Researcher: How does a nanobody grip a surface where charged and polar side chains lie among small hydrophobic patches? The target is a bacterial Ig-like domain-containing protein from unclassified Elusimicrobiota.

Target: MKSVVKNAFDSLKIKPVAPVRPIVDFPVQNETIYSSHYTIRVSASEKAESVDVSIDQGTWQACRKSEGFWWYDWSGFDNGEHEVTARTPGKGGRYLVATPVEFMVERPN

Starting nanobody: AVQLQASGGGFVQPGGSLRLSCAASGFTFDDYTMGWFRQAPGKEREFVSAIIWIFGKTYYADSVKGRFTISRDNSKNTVYLQMNSLRAEDTATYYCAAKDLDYPGLFKEEAYEYWGQGTQVTVSS

Predicted complex (target, then binder):
């Protein structure tokens, strides 16, 4: 459904839809994780060819695509504050980068 | 051409304050993280603070948290570093830099592609 087209007289100069930045769905902002492993979920454009995540400003790691989402299985993390962001290819060799999400890890011992 | 102009350094006594400015031109700020680094004589350049322009998200080195505040002014294409409670160990040449949002590593100087000239901050009694 093309929801941005209002009627015939507006359709002639519909500006290009701005590229949709990916969204880190899980963890949610300020979530606390109590487990030793966690699966990060990212939403991206249906046309996205790939999604990477970066944890704590580290190197980009490829996500796997399944069921309309992008997933990264994360383990081996330290207690404390963390952040995750995501990217997907955009136009002109650029990437579209998600708003970083902050979360906490409080694993027992 | 991309240009970064750092200013606002000077001499100040311990406990004092300074505000550094970094005026930037020649690029689209929404695509960049703006950072401050510093280098004391005989030491490696180290991360101080950064702000992701489009999101307004800020980052600080542990040594400056609670004392320094990074901010931006969109109307002047300028990033500020408000430095309070200055200590002798804050003495350094301070550099502003710009990092492409596409590239991670905002704490690492090698991730920053554009650099301003330094401005000297000297904290001494």
């Amino acid at each position: 459904m093309k929801s941005v087209v209002k009627n015939a007289f507006d359709s002639l100069k519909i500006k290009p839809v701005a590229p949709v930045r990916p969204i880190v769905d899980f963890p949610v902002q300020n979530e606390t994780i109590y487990s030793s492993h966690y699966t990060i979920r990212v939403s991206a454009s249906e046309k996205a060819e790939s999604v990477d995540v970066s944890i704590d400003q580290g190197t980009w790691q490829a996500c796997r695509k399944s069921e309309g989402f992008w997933w990264y299985d994360w383990s081996g993390f330290d207690n404390g504050e963390h952040e995750v962001t995501a990217r997907t290819p955009g136009k002109g060799g650029r990437y579209l980068v998600a708003t970083p999400v902050e979360f906490m890890v409080e694993r027992p011992n | 051409a991309v240009q970064l102009q750092a200013s606002g350094g000077g001499f100040v006594q311990p406990g004092g304050s300074l505000r550094l400015s970094c005026a930037a031109s020649g690029f689209t700020f929404d695509d960049y993280t703006m950072g401050w680094f510093r280098q004391a004589p005989g030491k490696e350049r180290e991360f101080v603070s950064a702000i992701i322009w489009i999101f307004g998200k800020t980052y600080y080195a542990d040594s400056v948290k609670g004392r320094f505040t990074i901010s931006r002014d969109n109307s002047k294409n300028t990033v500020y570093l408000q430095m309070n409670s200055l200590r002798a160990e804050d003495t350094a040449t301070y550099y502003c830099a710009a990092k492409d949002l596409d590239y991670p590593g905002l704490f690492k100087e090698e991730a920053y592609e554009y650099w301003g000239q330094g401005t000297q901050v000297t904290v001494s009694s």

Modeller: All structures and binding effects here are computed, not measured. Numbering is sequential along each chain, without an antibody scheme. At the start, the binder's Asp31, Asp100 and Asp102 form salt bridges with target Arg94. CDR2 covers target Ala98 to Pro100 and two glutamates, while CDR3 lies against target Gln57 and Trp60. Each step swaps binder residues in the baseline, the best design so far.

Researcher: Tell me if asparagine in place of Asp31, threonine in place of Ile52 and phenylalanine in place of Asp100 compromise binding.

Modeller: Yes, predicted binding is badly compromised. The variant has no reliable placement, but neutral side chains cannot keep those two salt bridges to target Arg94, which may contribute.

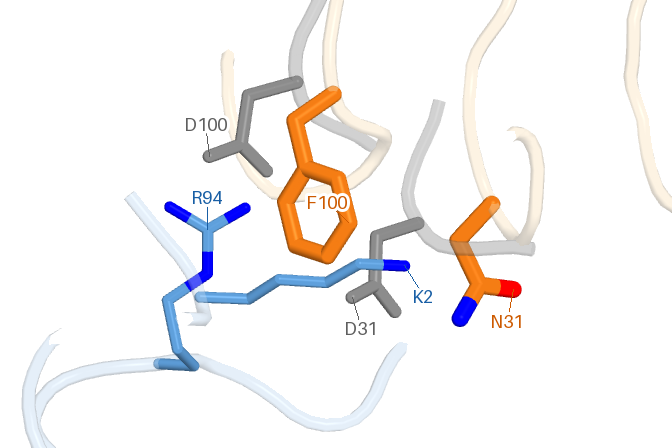
Phenylalanine in place of Asp100 and asparagine in place of Asp31, old side chains gray and new orange, with target Lys2 and Arg94 blue. The close-ups each come from a single predicted structure, whose polar contacts are dashed; some don't hold up in repeat predictions, and the text doesn't count them.

Researcher: Is binding diminished with serine in place of Asp102 and tyrosine in place of Phe107?

Modeller: Yes, it is predicted to be diminished. In the baseline, Asp102 contacts target Trp60, Arg94 and Tyr95, and Phe107 rests on target Gln57. The new arrangement is uncertain, and neither CDR3 swap can be blamed alone.

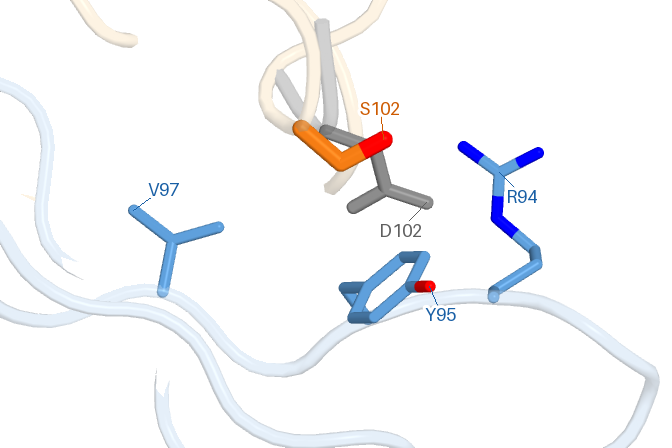
Serine in place of Asp102, with target Arg94, Tyr95 and Val97.

Researcher: Do leucine in place of Ile52 and tryptophan in place of Tyr59 strengthen binding?

Modeller: No, modelled binding gets much weaker, with no dependable pose. Ile52 only grazes target Pro100, whereas Tyr59 hydrogen-bonds to target Glu83. Tryptophan is bulkier and lacks the hydroxyl, so it may forfeit that bond.

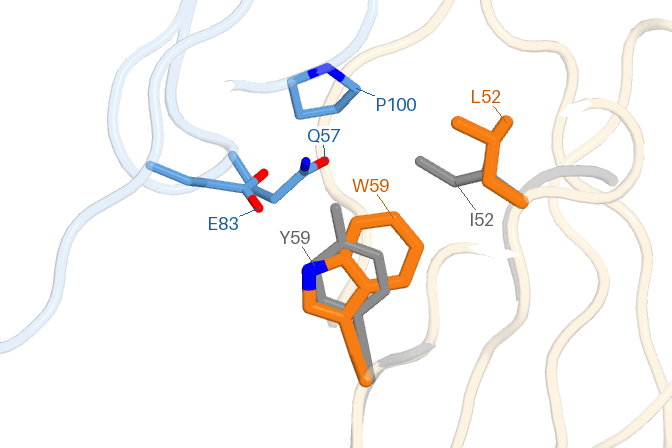
Tryptophan in place of Tyr59 and leucine in place of Ile52, overlaid on the earlier pose, with target Gln57, Glu83 and Pro100.

Researcher: How does the design fare with arginine in place of both Ile52 and Phe107, and glycine in place of Phe55?

Modeller: It fares far worse in the prediction. Glycine removes the ring covering target Ala98, Thr99 and Pro100, and the arginines put charges at formerly nonpolar positions. Either could hurt, though the new contacts are unresolved.

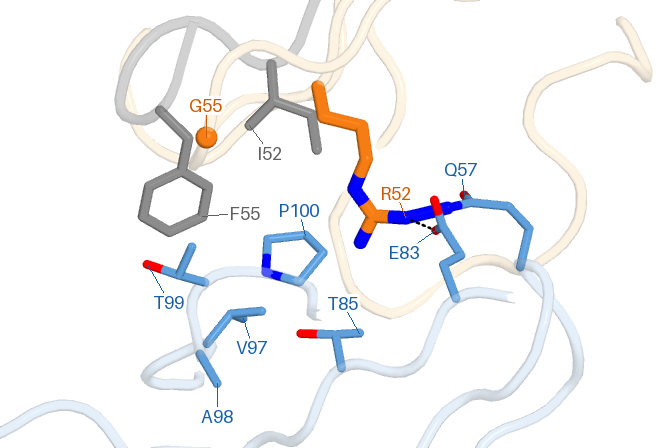
Glycine in place of Phe55 and arginine in place of Ile52, with target Glu83 and Val97 to Pro100.

Researcher: Stronger or weaker, with tryptophan in place of both Asp100 and Asp102, and leucine in place of Phe107?

Modeller: Much weaker, as computed. Two acidic partners of target Arg94 become large neutral rings, and the ring against target Gln57 goes. Without a trustworthy pose, lost charge pairing and crowding remain inferences.

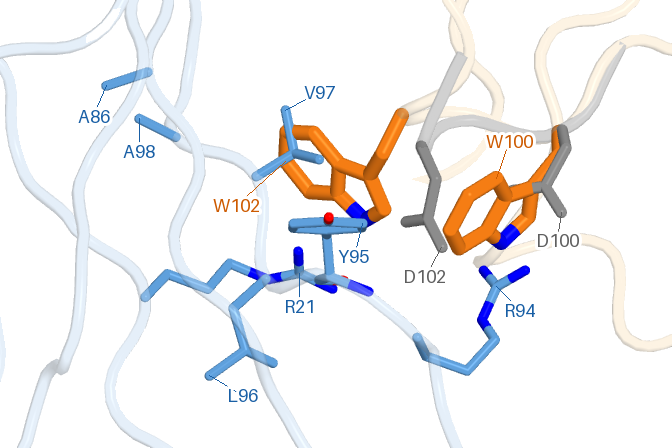
Tryptophan in place of Asp100 and Asp102, overlaid on the earlier pose, with target Arg21 and Arg94 to Ala98.

Researcher: Is affinity gained or lost with asparagine in place of Phe29, serine in place of Asp102 and threonine in place of Tyr103?

Modeller: Predicted affinity gains greatly, and this becomes the baseline. Ser102 keeps the backbone hydrogen bond to target Trp60 but releases target Arg94 and Tyr95. In CDR1, Asn29 now brushes target Arg94, while Asp31 stops packing there and gains a salt bridge to target Arg21. Position 103 has no steady contact before or after. Smaller side chains may let the loops settle better, but no single swap earns the credit.

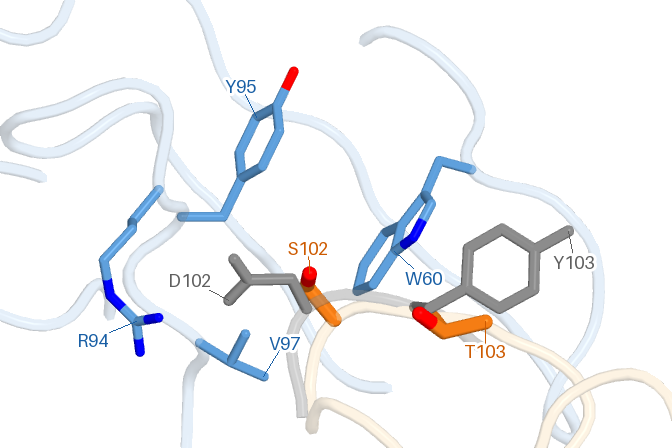
Serine in place of Asp102 and threonine in place of Tyr103, with target Trp60, Arg94, Tyr95 and Val97.

Researcher: Tell me if serine in place of Asn29 and tyrosine in place of Thr103 compromise binding.

Modeller: Yes, severely, in the model. Ser29 loses the light touch on target Arg94, Tyr103 grazes target Trp60, and Ser102 adds a backbone hydrogen bond to target Arg87. These changes hardly explain the drop, though it suggests that Asn29, Thr103 or both matter.

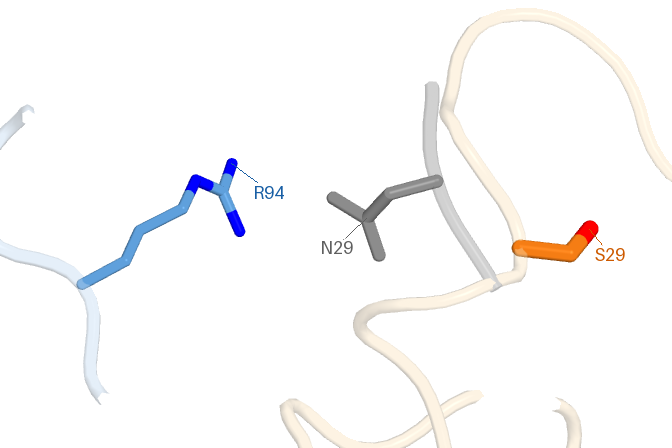
Serine in place of Asn29, with target Arg94.

Researcher: Is binding diminished with valine in place of Ile54 and tyrosine in place of Phe107?

Modeller: No, predicted binding is enhanced, and both swaps carry forward. Position 54 still skims target Arg21, and the ring at 107 still lies on target Gln57. A hydroxyl may suit that polar neighbourhood, but no new contact accounts for the gain. Ser102 and Tyr107 lose together in the starting design, so context seems to matter.

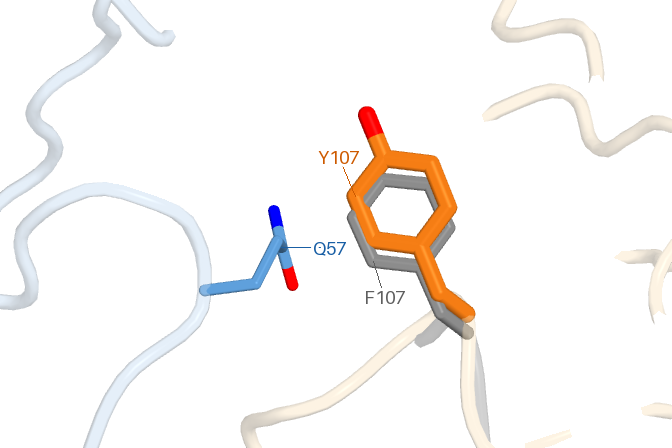
Tyrosine in place of Phe107, with target Gln57.

Researcher: Do isoleucine in place of Phe55, histidine in place of Lys57 and glutamine in place of Leu106 strengthen binding?

Modeller: No, binding is expected to get far weaker. Ile55 keeps target Arg21 and Thr99 but loses target Ala98 and Pro100. His57, shorter and mostly neutral, loses the salt bridge to target Glu102. Gln106 preserves the contacts with target Gln57, so suspicion falls on the CDR2 swaps.

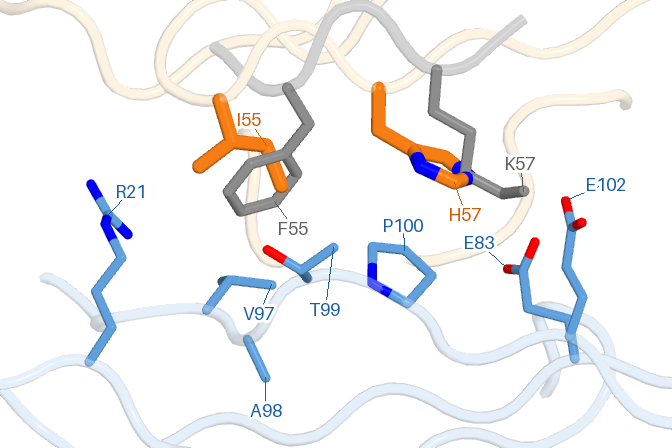
Isoleucine in place of Phe55 and histidine in place of Lys57, with target Arg21, Ala98 to Pro100 and Glu102.

Researcher: How does the design fare with leucine in place of Ile52, threonine in place of Lys99 and proline in place of Glu109?

Modeller: It is predicted to fare better, and all three join the baseline. Leu52 packs against target Pro100, which isoleucine hardly reaches, perhaps because leucine branches farther from the backbone. Positions 99 and 109 make no steady target contact either way, but could influence the shape of CDR3.

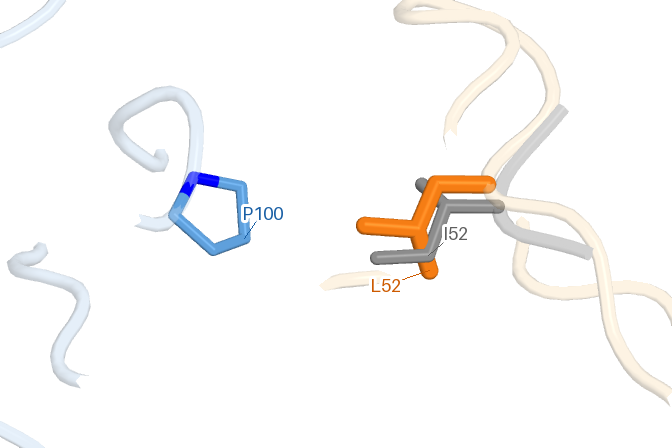
Leucine in place of Ile52, with target Pro100.

Researcher: Pick the word for binding with glutamine in place of Phe55 and asparagine in place of Gly105: stronger or weaker?

Modeller: Weaker, by a wide predicted margin. Gln55 hydrogen-bonds to the backbone of target Val97, but the ring's broad packing shrinks to target Thr99. Asn105 keeps only part of glycine's hydrogen bonding to target Gln57, and Pro104 leaves target Gly58. The new polar bond apparently cannot repay these losses.

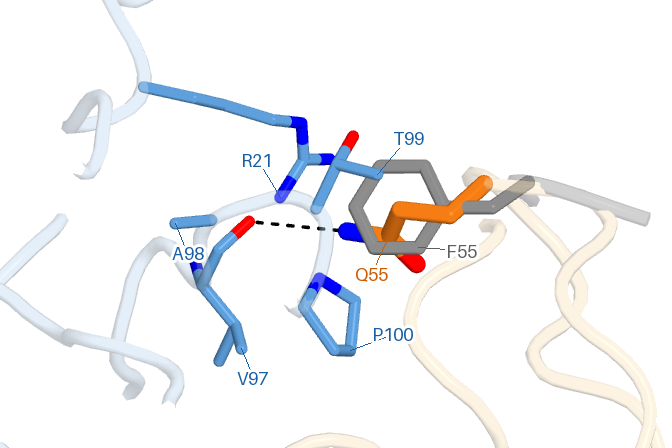
Glutamine in place of Phe55, with target Arg21 and Val97 to Pro100.

Researcher: Explain whether affinity is gained or lost with tyrosine in place of Leu101, aspartate in place of Ser102 and serine in place of Glu110.

Modeller: Much computed affinity is lost. Tyr101 only brushes target Val97, where leucine packs. Asp102 loses the backbone bond to target Trp60 without recovering its original salt bridge, and position 110 still has no steady contact. Pro104 also leaves target Gly58, and Leu106 loses its backbone bond to target Gln57, suggesting that the loop shifts.

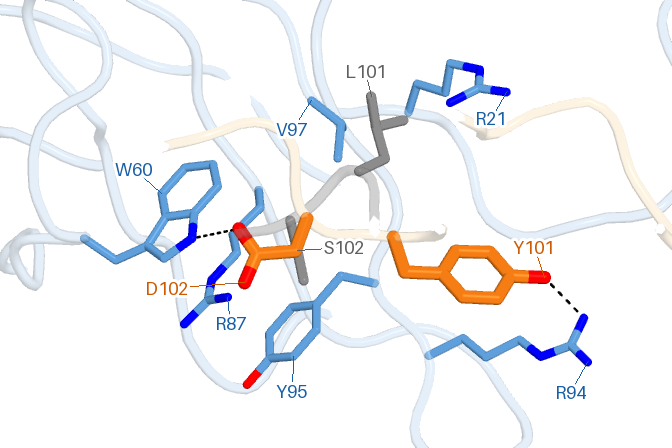
Aspartate in place of Ser102 and tyrosine in place of Leu101, with target Trp60, Arg87 and Val97.

Researcher: Tell me if asparagine in place of Tyr59, leucine in place of Ser102 and serine in place of Gly105 compromise binding.

Modeller: Yes, modelled binding suffers heavily, and no credible pose emerges. The original residues hydrogen-bond to target Glu83, Trp60 and Gln57 respectively. Asparagine may fall short, while larger CDR3 side chains may obstruct the backbone's approach.

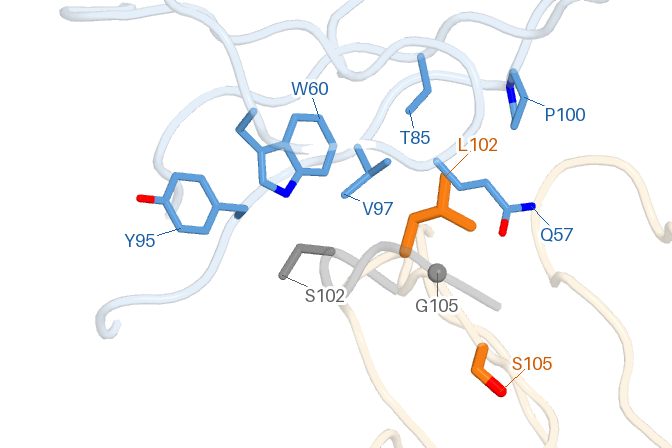
Leucine in place of Ser102 and serine in place of Gly105, with target Gln57, Trp60 and Val97.

Researcher: Is binding diminished with isoleucine in place of Tyr59 and glutamine in place of Pro104?

Modeller: Yes, diminished in the prediction. Ile59 loses target Glu83 and merely grazes target Gln57. Gln104 stays against target Gln57 and Trp60, and trades target Gly58 for packing and a hydrogen bond with target Ser54. That seems too little to replace tyrosine's bond and proline's rigidity.

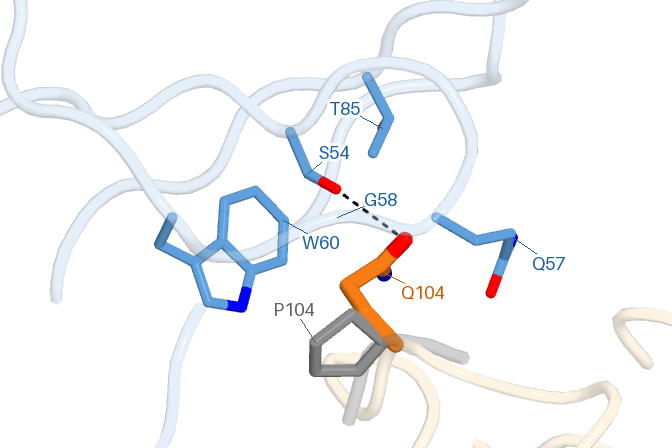
Glutamine in place of Pro104, with target Ser54, Gln57, Gly58 and Trp60.

Researcher: Does lysine in place of both Tyr59 and Leu106 strengthen binding?

Modeller: No, predicted binding gets much weaker. Lys59 trades tyrosine's packing and hydrogen bond for salt bridges with target Glu83 and Glu102, while Lys106 keeps the contacts with target Gln57. Salt bridges may not repay the cost of stripping water from the charges, especially with the binder's Lys57 already nearby.

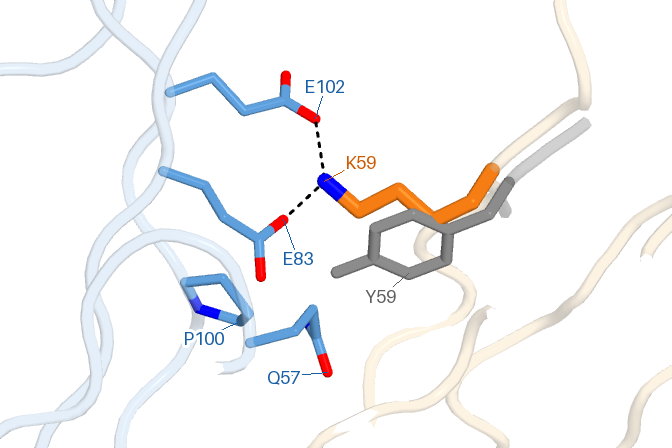
Lysine in place of Tyr59, with target Gln57, Glu83, Pro100 and Glu102.

Researcher: How does the design fare with aspartate in place of Phe55, arginine in place of Gly105 and proline in place of Tyr107?

Modeller: Far worse, as modelled, and its position on the target is uncertain. The rings against target Pro100 and Gln57 both disappear. Arginine and proline may also distort the backbone stretch that bonds to target Gln57.

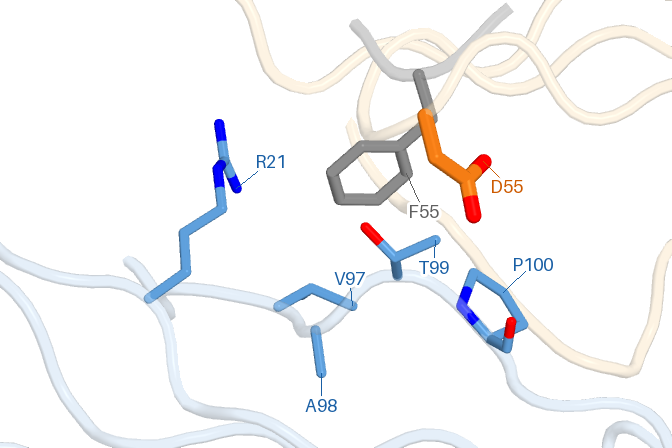
Aspartate in place of Phe55, overlaid on the earlier pose, with target Arg21 and Val97 to Pro100.

Researcher: Stronger or weaker, with isoleucine in place of Ser102 and threonine in place of Leu106?

Modeller: Far weaker, by prediction. Ile102 packs against target Val97 but loses the backbone bond to target Trp60. Thr106 adds a hydrogen bond to target Gln57, yet Gly105 loses its backbone-to-backbone bond there, and the binder's Lys57 leaves target Pro100. The branched side chains may be nudging the binder out of position.

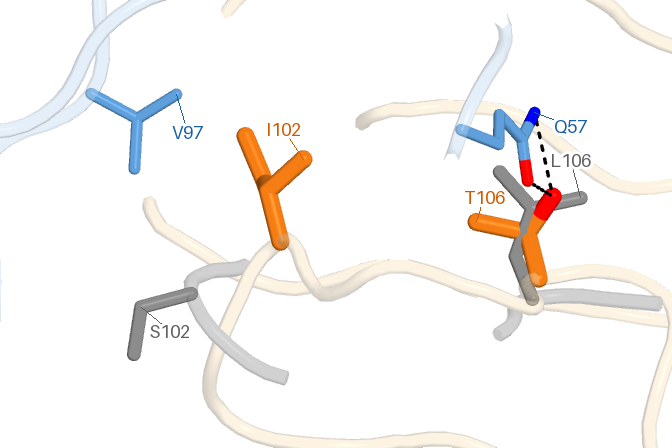
Isoleucine in place of Ser102 and threonine in place of Leu106, the old binder overlaid on the new pose, with target Gln57 and Val97.

Researcher: Is affinity gained or lost with glycine in place of Ser102 and alanine in place of Pro104?

Modeller: Expected affinity falls sharply. Ala104 keeps target Trp60 but loses target Gln57 and Gly58. Gly102 retains its backbone bond and adds one to target Arg87, and Asp100 gains packing on target Arg94. Lost proline packing and a floppier loop plausibly outweigh those additions.

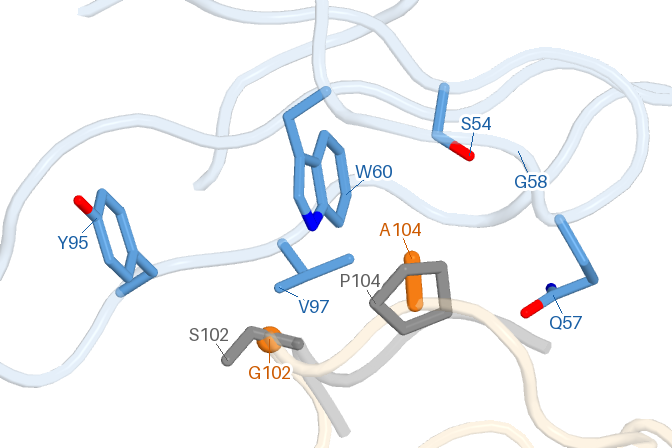
Alanine in place of Pro104 and glycine in place of Ser102, with target Gln57, Gly58 and Trp60.

Researcher: Tell me if leucine in place of Phe55, phenylalanine in place of Leu101 and arginine in place of Leu106 compromise binding.

Modeller: Yes, computed binding is greatly compromised. Leu55 holds only target Thr99, while Phe101 still meets target Val97. Arg106 adds a salt bridge to target Glu83, but Tyr59 loses its hold on that glutamate, possibly through competition. The binder's Lys57 also stops packing against target Glu102.

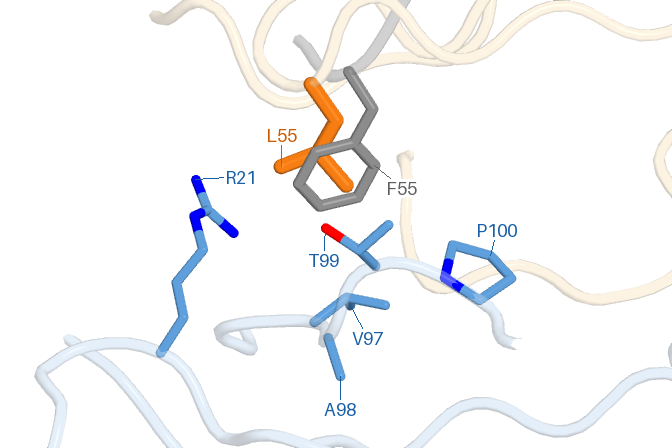
Leucine in place of Phe55, with target Arg21 and Val97 to Pro100.

Researcher: Which design comes out best overall?

Modeller: The baseline carrying Asn29, Leu52, Val54, Thr99, Ser102, Thr103, Tyr107 and Pro109. Its predicted binding is far better than the start's, and its interface is confidently modelled.

Final nanobody: AVQLQASGGGFVQPGGSLRLSCAASGFTNDDYTMGWFRQAPGKEREFVSAILWVFGKTYYADSVKGRFTISRDNSKNTVYLQMNSLRAEDTATYYCAATDLSTPGLYKPEAYEYWGQGTQVTVSS

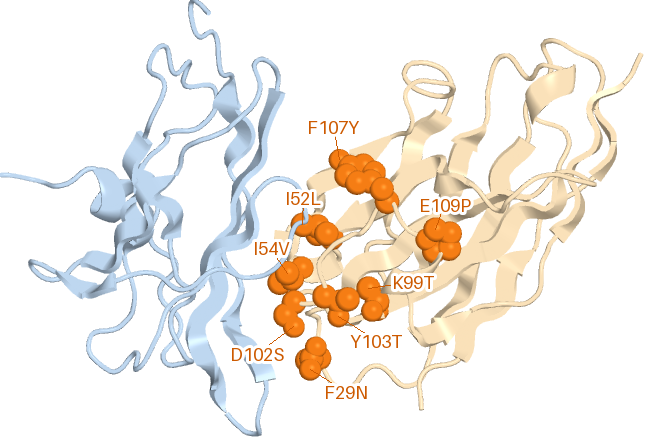
The whole final complex, target pale blue and binder pale orange, with side chains that differ from the start as orange spheres.

Researcher: What does this target want from a binder?

Modeller: In CDR2, the predictions favor an aromatic Phe55 across target Arg21 and Ala98 to Pro100, with aliphatic Leu52 on target Pro100 and Val54 on target Arg21. They favor a positive Lys57 for target Glu102, the ring and hydroxyl of Tyr59 for target Glu83 and, in CDR1, an acidic Asp31 for target Arg21.

In CDR3, they favor hydrophobic Leu101 on target Val97, a small Ser102 whose backbone bonds to target Trp60, and rigid Pro104 against target Gln57, Gly58 and Trp60. The backbones of Gly105 and Leu106 and the ring of Tyr107 hold target Gln57.

Because the swaps come in groups, these preferences are inferences. The predictions disfavor designs that replace Phe55 or Tyr59, enlarge Ser102 or Gly105, or gain a new polar contact at the expense of existing packing and backbone bonds.